A phenylalanine on a helix of the bacterial flagellar protein FliJ lies at the heart of this binding site, with hydrophobic neighbours around it and arginines close by. The binder is a 79-residue miniprotein. Nothing here is measured: every structure and outcome is computed.

Target: MIYKFPFEAVLRHRKFLEESLQRELGDMKRALLDKRKKLQSLKKAGESFSEVLRKKIEGKSIKGSEVQLYTRFIERLSRQMDLEKKSISALVNDVEEKRQELKAAMKDRKVIEKLKEKGLESFRLNIMKKEQIFLNEMAAVRFDGNENMK

Starting binder: MSPEEKAKIAEDKFKEAMVRLAEHRVEWSEKIGPDNPEAQERLEDVVFDAAVHLADKMIALDLTDDDLEDALAALDEVD

Co-folded model of the target and the binder:
Amino acid sequence: MIYKFPFEAVLRHRKFLEESLQRELGDMKRALLDKRKKLQSLKKAGESFSEVLRKKIEGKSIKGSEVQLYTRFIERLSRQMDLEKKSISALVNDVEEKRQELKAAMKDRKVIEKLKEKGLESFRLNIMKKEQIFLNEMAAVRFDGNENMK
Amino acid sequence: MSPEEKAKIAEDKFKEAMVRLAEHRVEWSEKIGPDNPEAQERLEDVVFDAAVHLADKMIALDLTDDDLEDALAALDEVD
């Protein structure tokens, strides 16, 4: 006999939801990693361009018009860094929210799985009881037959 | 070669590349002149993308002389 769990469709739906949230969270974490790499690259480019400007000013090898080109470019990098920082902050919050959704889905799935475990154990115990009753009946029939032989 | 030695080499290449990129940018901005704002904007976009790309390569410890030459060639194609 095979145990048929009454809430199998519910369990399947809860597993599907959990798996969907895991995939979404994974995608968001990869996106977050990409944004952090972009921010690091912007920082390195900005630091390097600023160092080039500083050395040219100290060496007095730069025109005023060149200084303005450098400063405008450095300002653009700074604005892009600020935008990326805001995007990272927003995505970090989204990742945490998704993480909490996944945690809740895991708890919901585990509740149903425990119900299935308990139902399966009850089913197995019932099968063992039926087998013991059958074996006791077979022993009683054999005992009765022996008594009739005398 | 240790990871620290690889990082140092990549960083040194990056600093040299950024000097070259910055100098090329000034040269091209002067060639284009102030009367062509669309070309000036295209130049700034190309330089920005090149600077970020070279930084990506440096962080990944993957920056080569070919990467710099490709970046400089991209500036040459703005106009």

That phenylalanine is the target's F73. At the start, R25 on binder helix 1 and V47, F48 and A51 on helix 2 surround it. Binder F14, M18 and A22 cover the target's stretch from K44 to F49, while A55, M58 and I59 lie against Q40, S41 and K44. Every mutation is in the binder and is compared with the working design, the best so far.

According to the prediction, M58->F makes the binder worse at holding the target. The helix 2 methionine rests against target K44, whereas phenylalanine finds no lasting contact. A rigid ring may follow the lysine's long side chain less easily, and M58 stays.

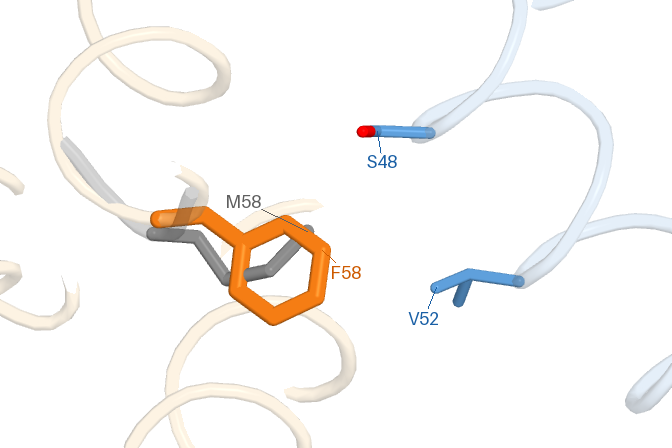
M58->F near target S48 and V52, with the old binder laid onto the new pose (old side chain gray, new orange, target residues blue). Each close-up shows one of several predicted models, with close polar atoms joined by dashes; only those that persist from model to model count as bonds in the text.

My guess from the modelling is that E44->Q greatly weakens binding. This helix 2 glutamate only grazes target F73 and R76, yet the glutamine design has no reliable placement. Since the two are similar in size, the charge probably matters near the target's arginines. E44 stays.

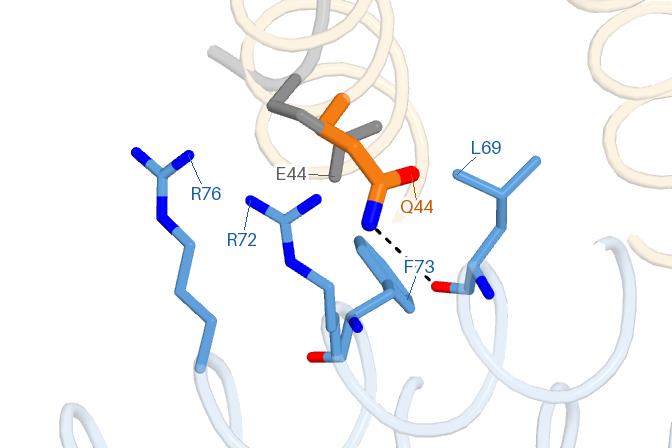
E44->Q with target L69, R72, F73 and R76.

For A22->Y, predicted target engagement falls far below that of the working design. The helix 1 alanine fits against target F49 and Y70, and with tyrosine no convincing complex forms. There is probably no room for a ring, so alanine remains.

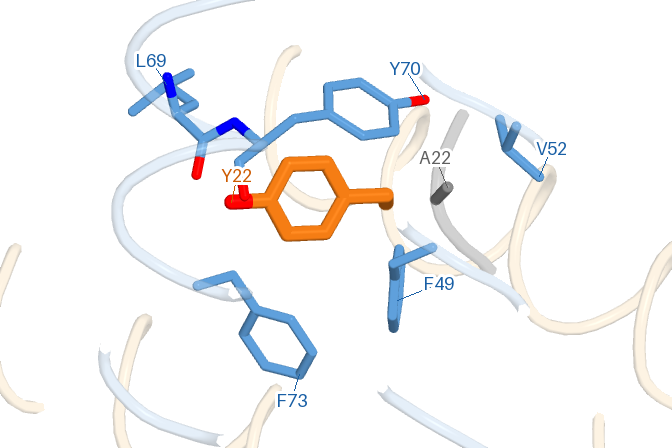
A22->Y among target F49, V52, L69, Y70 and F73.

Carrying E44->S, the binder is predicted to be weaker than the working design. Serine hydrogen-bonds to target R76, which glutamate only brushed, but binder R25 loses its packing and backbone hydrogen bond with target L69. A neutral hydrogen bond seems a poor substitute for the charge, and the mutation is dropped.

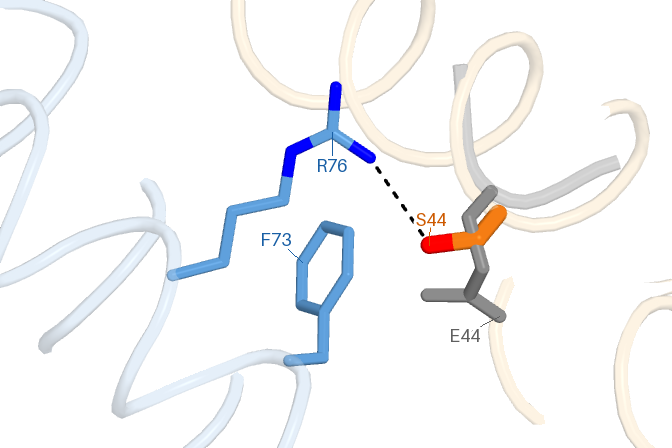
E44->S beside target F73 and R76.

In predicted binding, the S2->T/I59->D design is severely impaired. S2 is a loop residue with no stable target contact, while I59 on helix 2 lies against target Q40 and S41. The new design has no dependable pose. Replacing a hydrophobic contact with a charge is the likelier cause, but the mutations are not separated, and neither is kept.

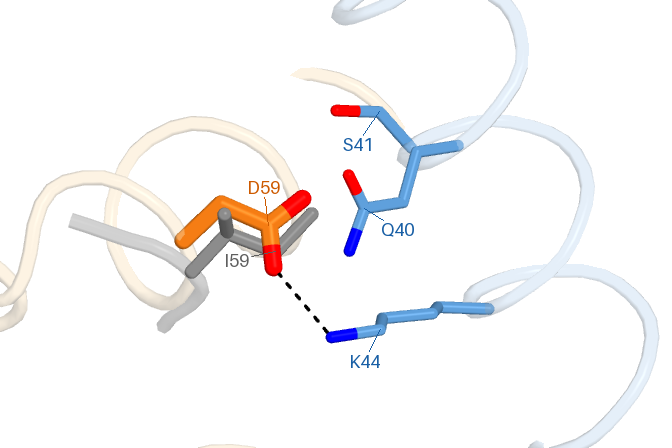
I59->D with target Q40, S41 and K44.

Applied to this binder, F48->M is predicted to benefit binding. Methionine retains the ring's contacts with target F73, R76 and L77 but gives up L42 and Q80. Meanwhile binder V52 reaches L42, E44 settles against R76, and E41 forms a salt bridge with R76. The flexible side chain may let its neighbours move in. This becomes the working design.

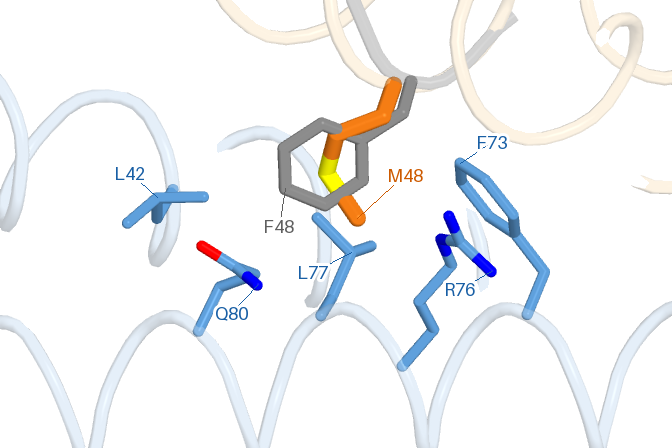
F48->M among target L42, F73, R76, L77 and Q80.

The prediction is that V52->Y leaves the binder much worse at holding the target. Valine on helix 2 touches target L42, and tyrosine yields no trustworthy complex. The ring probably overfills that space, so V52 stays.

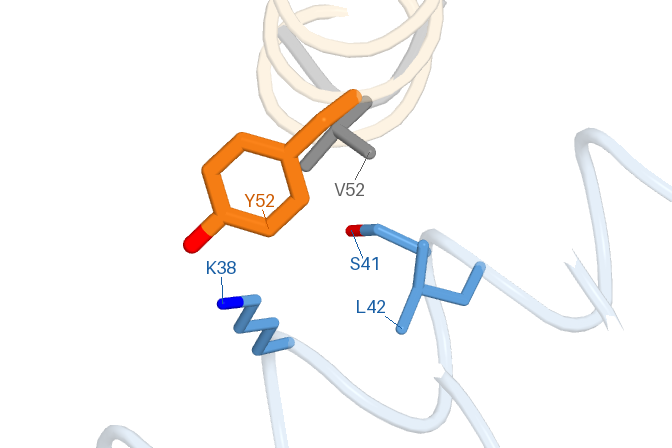
V52->Y near target K38, S41 and L42.

My reading of the model is that E44->Q, now alongside M48, sharply weakens binding. Glutamate here leans on target R76, and glutamine again leaves the placement uncertain. The repeat strengthens the case for a negative charge, which is retained.

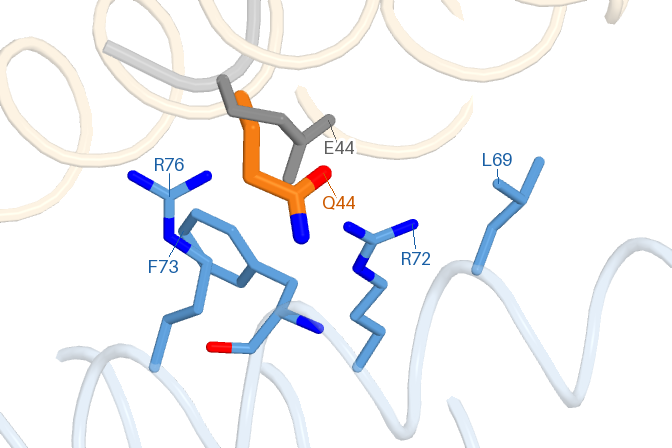
E44->Q with target L69, R72, F73 and R76.

With A55->L, computed engagement is greatly reduced. The helix 2 alanine sits against target S41, and the leucine design finds no settled pose. The helices probably pass too closely for a larger side chain, and alanine is kept.

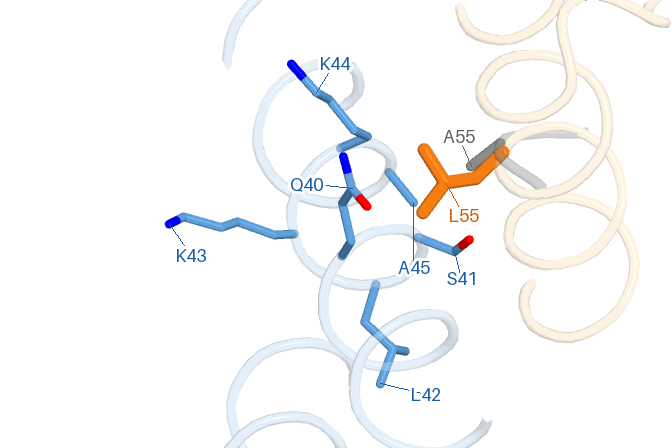
A55->L laid onto the earlier design's pose, with target residues Q40 through A45.

Carrying R25->W, the binder is expected to be stronger than the working design. Arginine packs against target L69 and F73 and hydrogen-bonds to the L69 backbone. Tryptophan gives up that bond but adds F49 and Y70, so its broad ring plausibly suits this aromatic patch better. Binder E44 now touches F73 and forms salt bridges with R72 and R76. The binder loses its E23 and E41 salt bridges to K56 and R76, and its S29 contact with L69. W25 joins the working design.

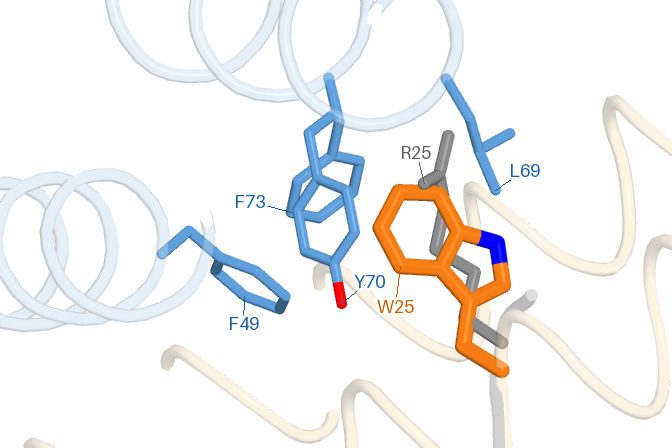
R25->W among target F49, L69, Y70 and F73.

Predicted binding of the A55->M/I59->L design is badly impaired. The original residues meet target S41 and Q40 respectively, and their replacements give no credible complex. Crowding at position 55 would agree with the earlier leucine result, though I59->L may contribute. Both are discarded.

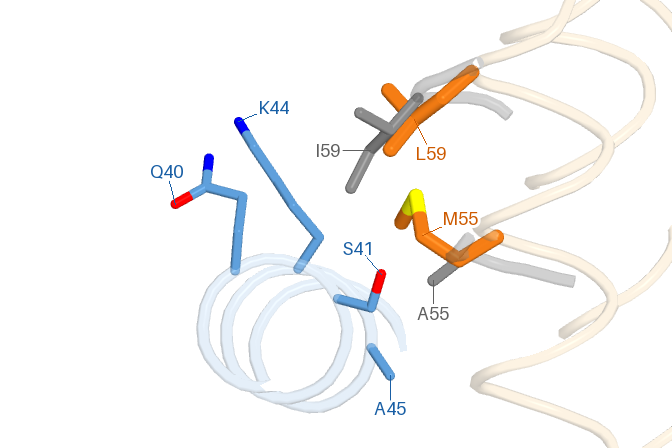
A55->M/I59->L with target Q40, S41, K44 and A45.

Together, V26->A/M48->F are predicted to be beneficial for binding. On helix 1, alanine keeps valine's contact with target E66 but not Y70, which now hydrogen-bonds to the backbone of binder A22. Phenylalanine recovers target L42 and Q80, while binder V52 leaves L42. The E23 salt bridge to K56 and the S29 contact with L69 return, and binder E30 no longer sits close to the like-charged E66.

The smaller residue may let helix 1 seat better, but neither mutation can take the credit alone. Since methionine did better earlier, the preference at position 48 may depend on its surroundings. Both mutations enter the working design.

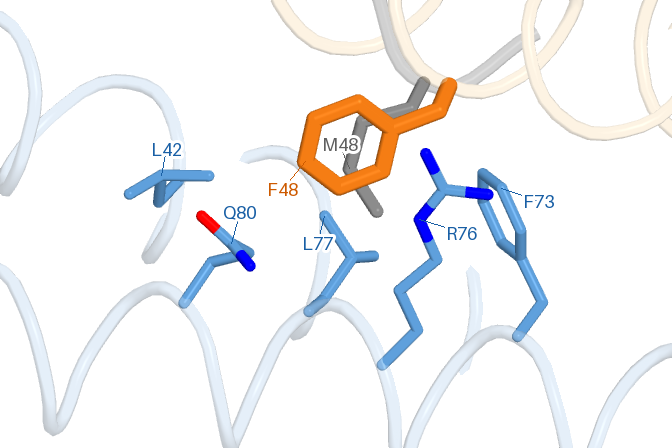
M48->F among target L42, F73, R76, L77 and Q80.

According to the model, F48->Q loosens the binder's hold. Glutamine keeps target F73 and L77 and hydrogen-bonds to R76, but loses L42 and Q80. Binder E44 gains packing against R76, while A51 slips off F73. A polar amide probably suits this largely hydrophobic pocket poorly, so F48 stays.

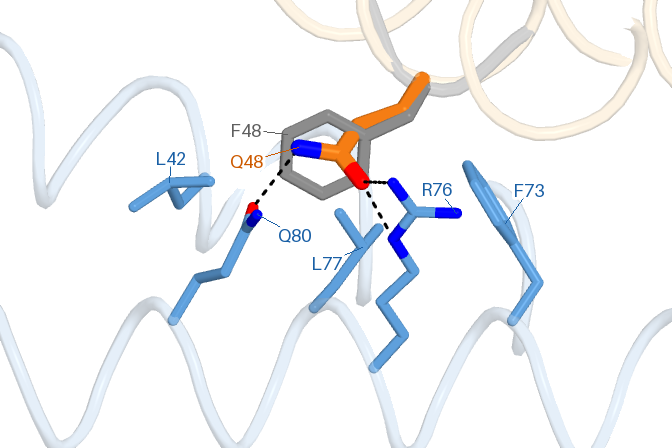
F48->Q among target L42, F73, R76, L77 and Q80.

My guess from the computation is that M58->L leaves binding about unchanged. Leucine, like methionine, rests on target K44, suggesting that either aliphatic side chain will do. Binder E11 gains a salt bridge to K44 and D56 a hydrogen bond to S41, but the contacts do not explain why these bring no advantage. The working design keeps M58.

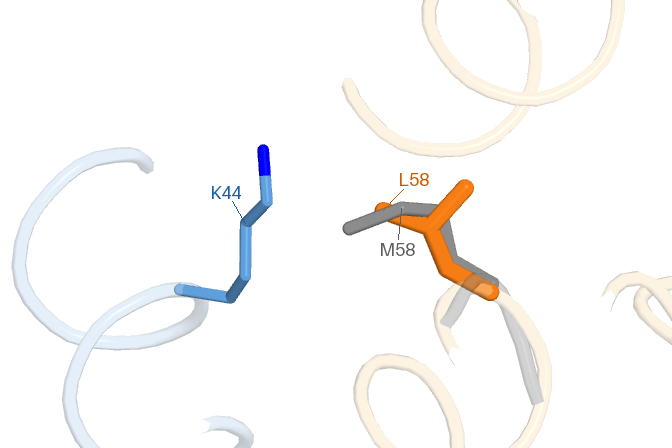
M58->L beside target K44.

For K15->S/E44->K, predicted engagement drops far below that of the working design. K15 on helix 1 only skims target S48 and E51, and serine makes no stable contact. Lysine at 44 loses the salt bridges to target R72 and R76 and merely brushes F73 and R76, while binder A51 also leaves F73. Charge repulsion would fit the other results at 44, although this pair does not isolate it. Neither mutation is kept.

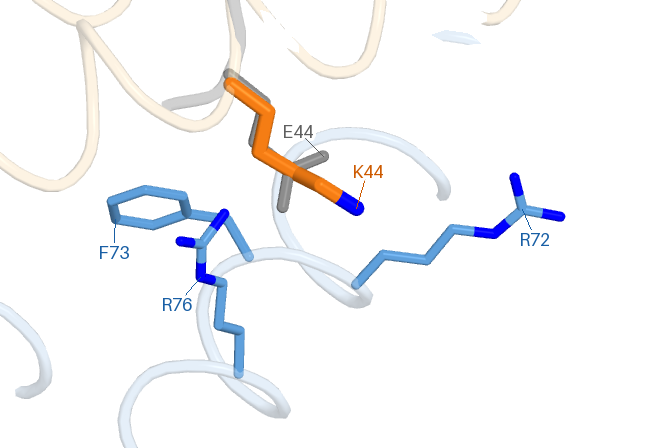
E44->K with target R72, F73 and R76.

Carrying F48->P/A55->T, the binder is predicted to be much weaker. No reliable pose remains to replace the contacts of F48 around target F73 or of A55 with S41. Proline removes the ring and may distort helix 2, while threonine adds bulk at a close approach. Either could be responsible, and both are dropped.

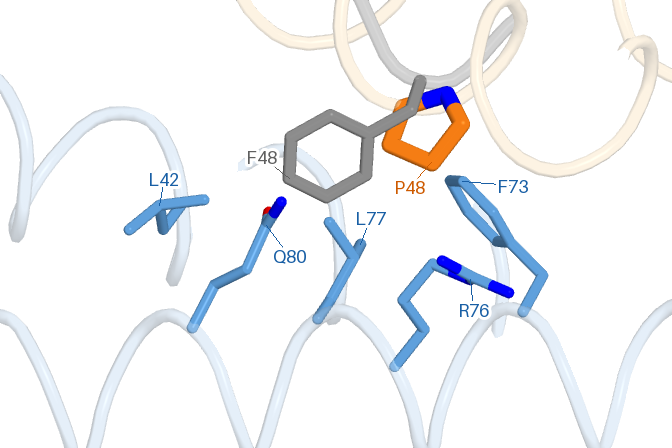
F48->P among target L42, F73, R76, L77 and Q80.

In predicted binding, the F48->Y design is essentially unchanged. Tyrosine meets the same target residues as phenylalanine: L42, F73, R76, L77 and Q80. The ring appears to do the work, with the hydroxyl merely tolerated, and F48 stays.

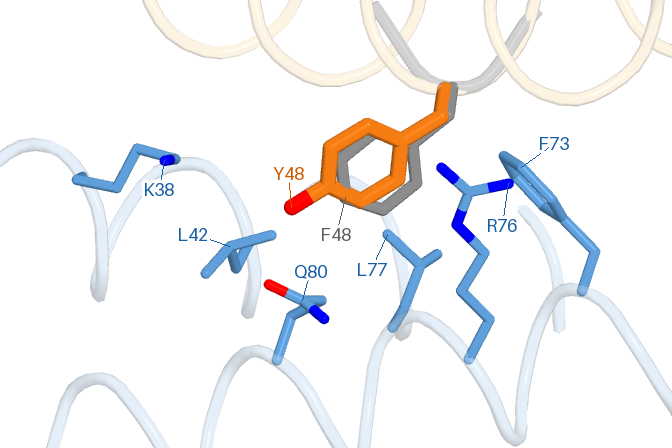
F48->Y among target K38, L42, F73, R76, L77 and Q80.

The best design overall is the starting binder with R25->W/V26->A, position 48 having returned to phenylalanine. It is predicted to bind far better than the start, with a confidently modelled interface.

Final binder: MSPEEKAKIAEDKFKEAMVRLAEHWAEWSEKIGPDNPEAQERLEDVVFDAAVHLADKMIALDLTDDDLEDALAALDEVD

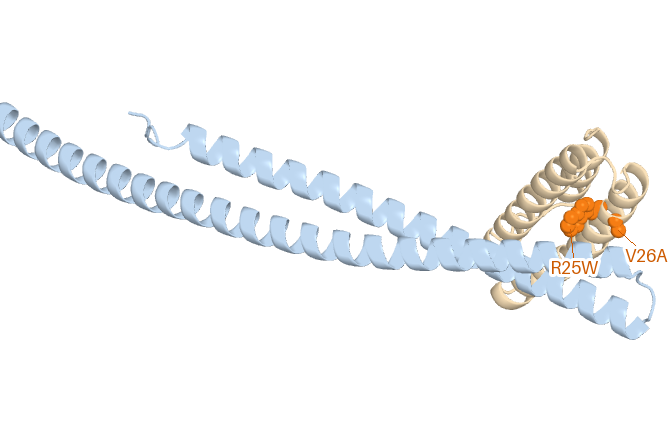
The final complex, with the target pale blue, the binder pale orange and side chains that differ from the start as orange spheres.

For this target, the predictions favor enclosing F73 with hydrophobic side chains. Tryptophan at binder position 25 spans target F49, L69, Y70 and F73, while position 48 fills the pocket beside L77. Phenylalanine and tyrosine serve about equally there, methionine works in an earlier setting, and glutamine does worse. They also favor glutamate at binder position 44, facing target R72 and R76, since every design that neutralizes or reverses it fares worse.

Around this core, the predictions favor alanine at binder positions 22 and 55, valine at 52, and methionine or leucine at 58. Alanine at 26 and isoleucine at 59 belong to the best design, but are only tested in pairs. The changes to avoid are added bulk at 22, 52 or 55, phenylalanine at 58, loss of the charge at 44 and, more tentatively, proline at 48 or aspartate at 59.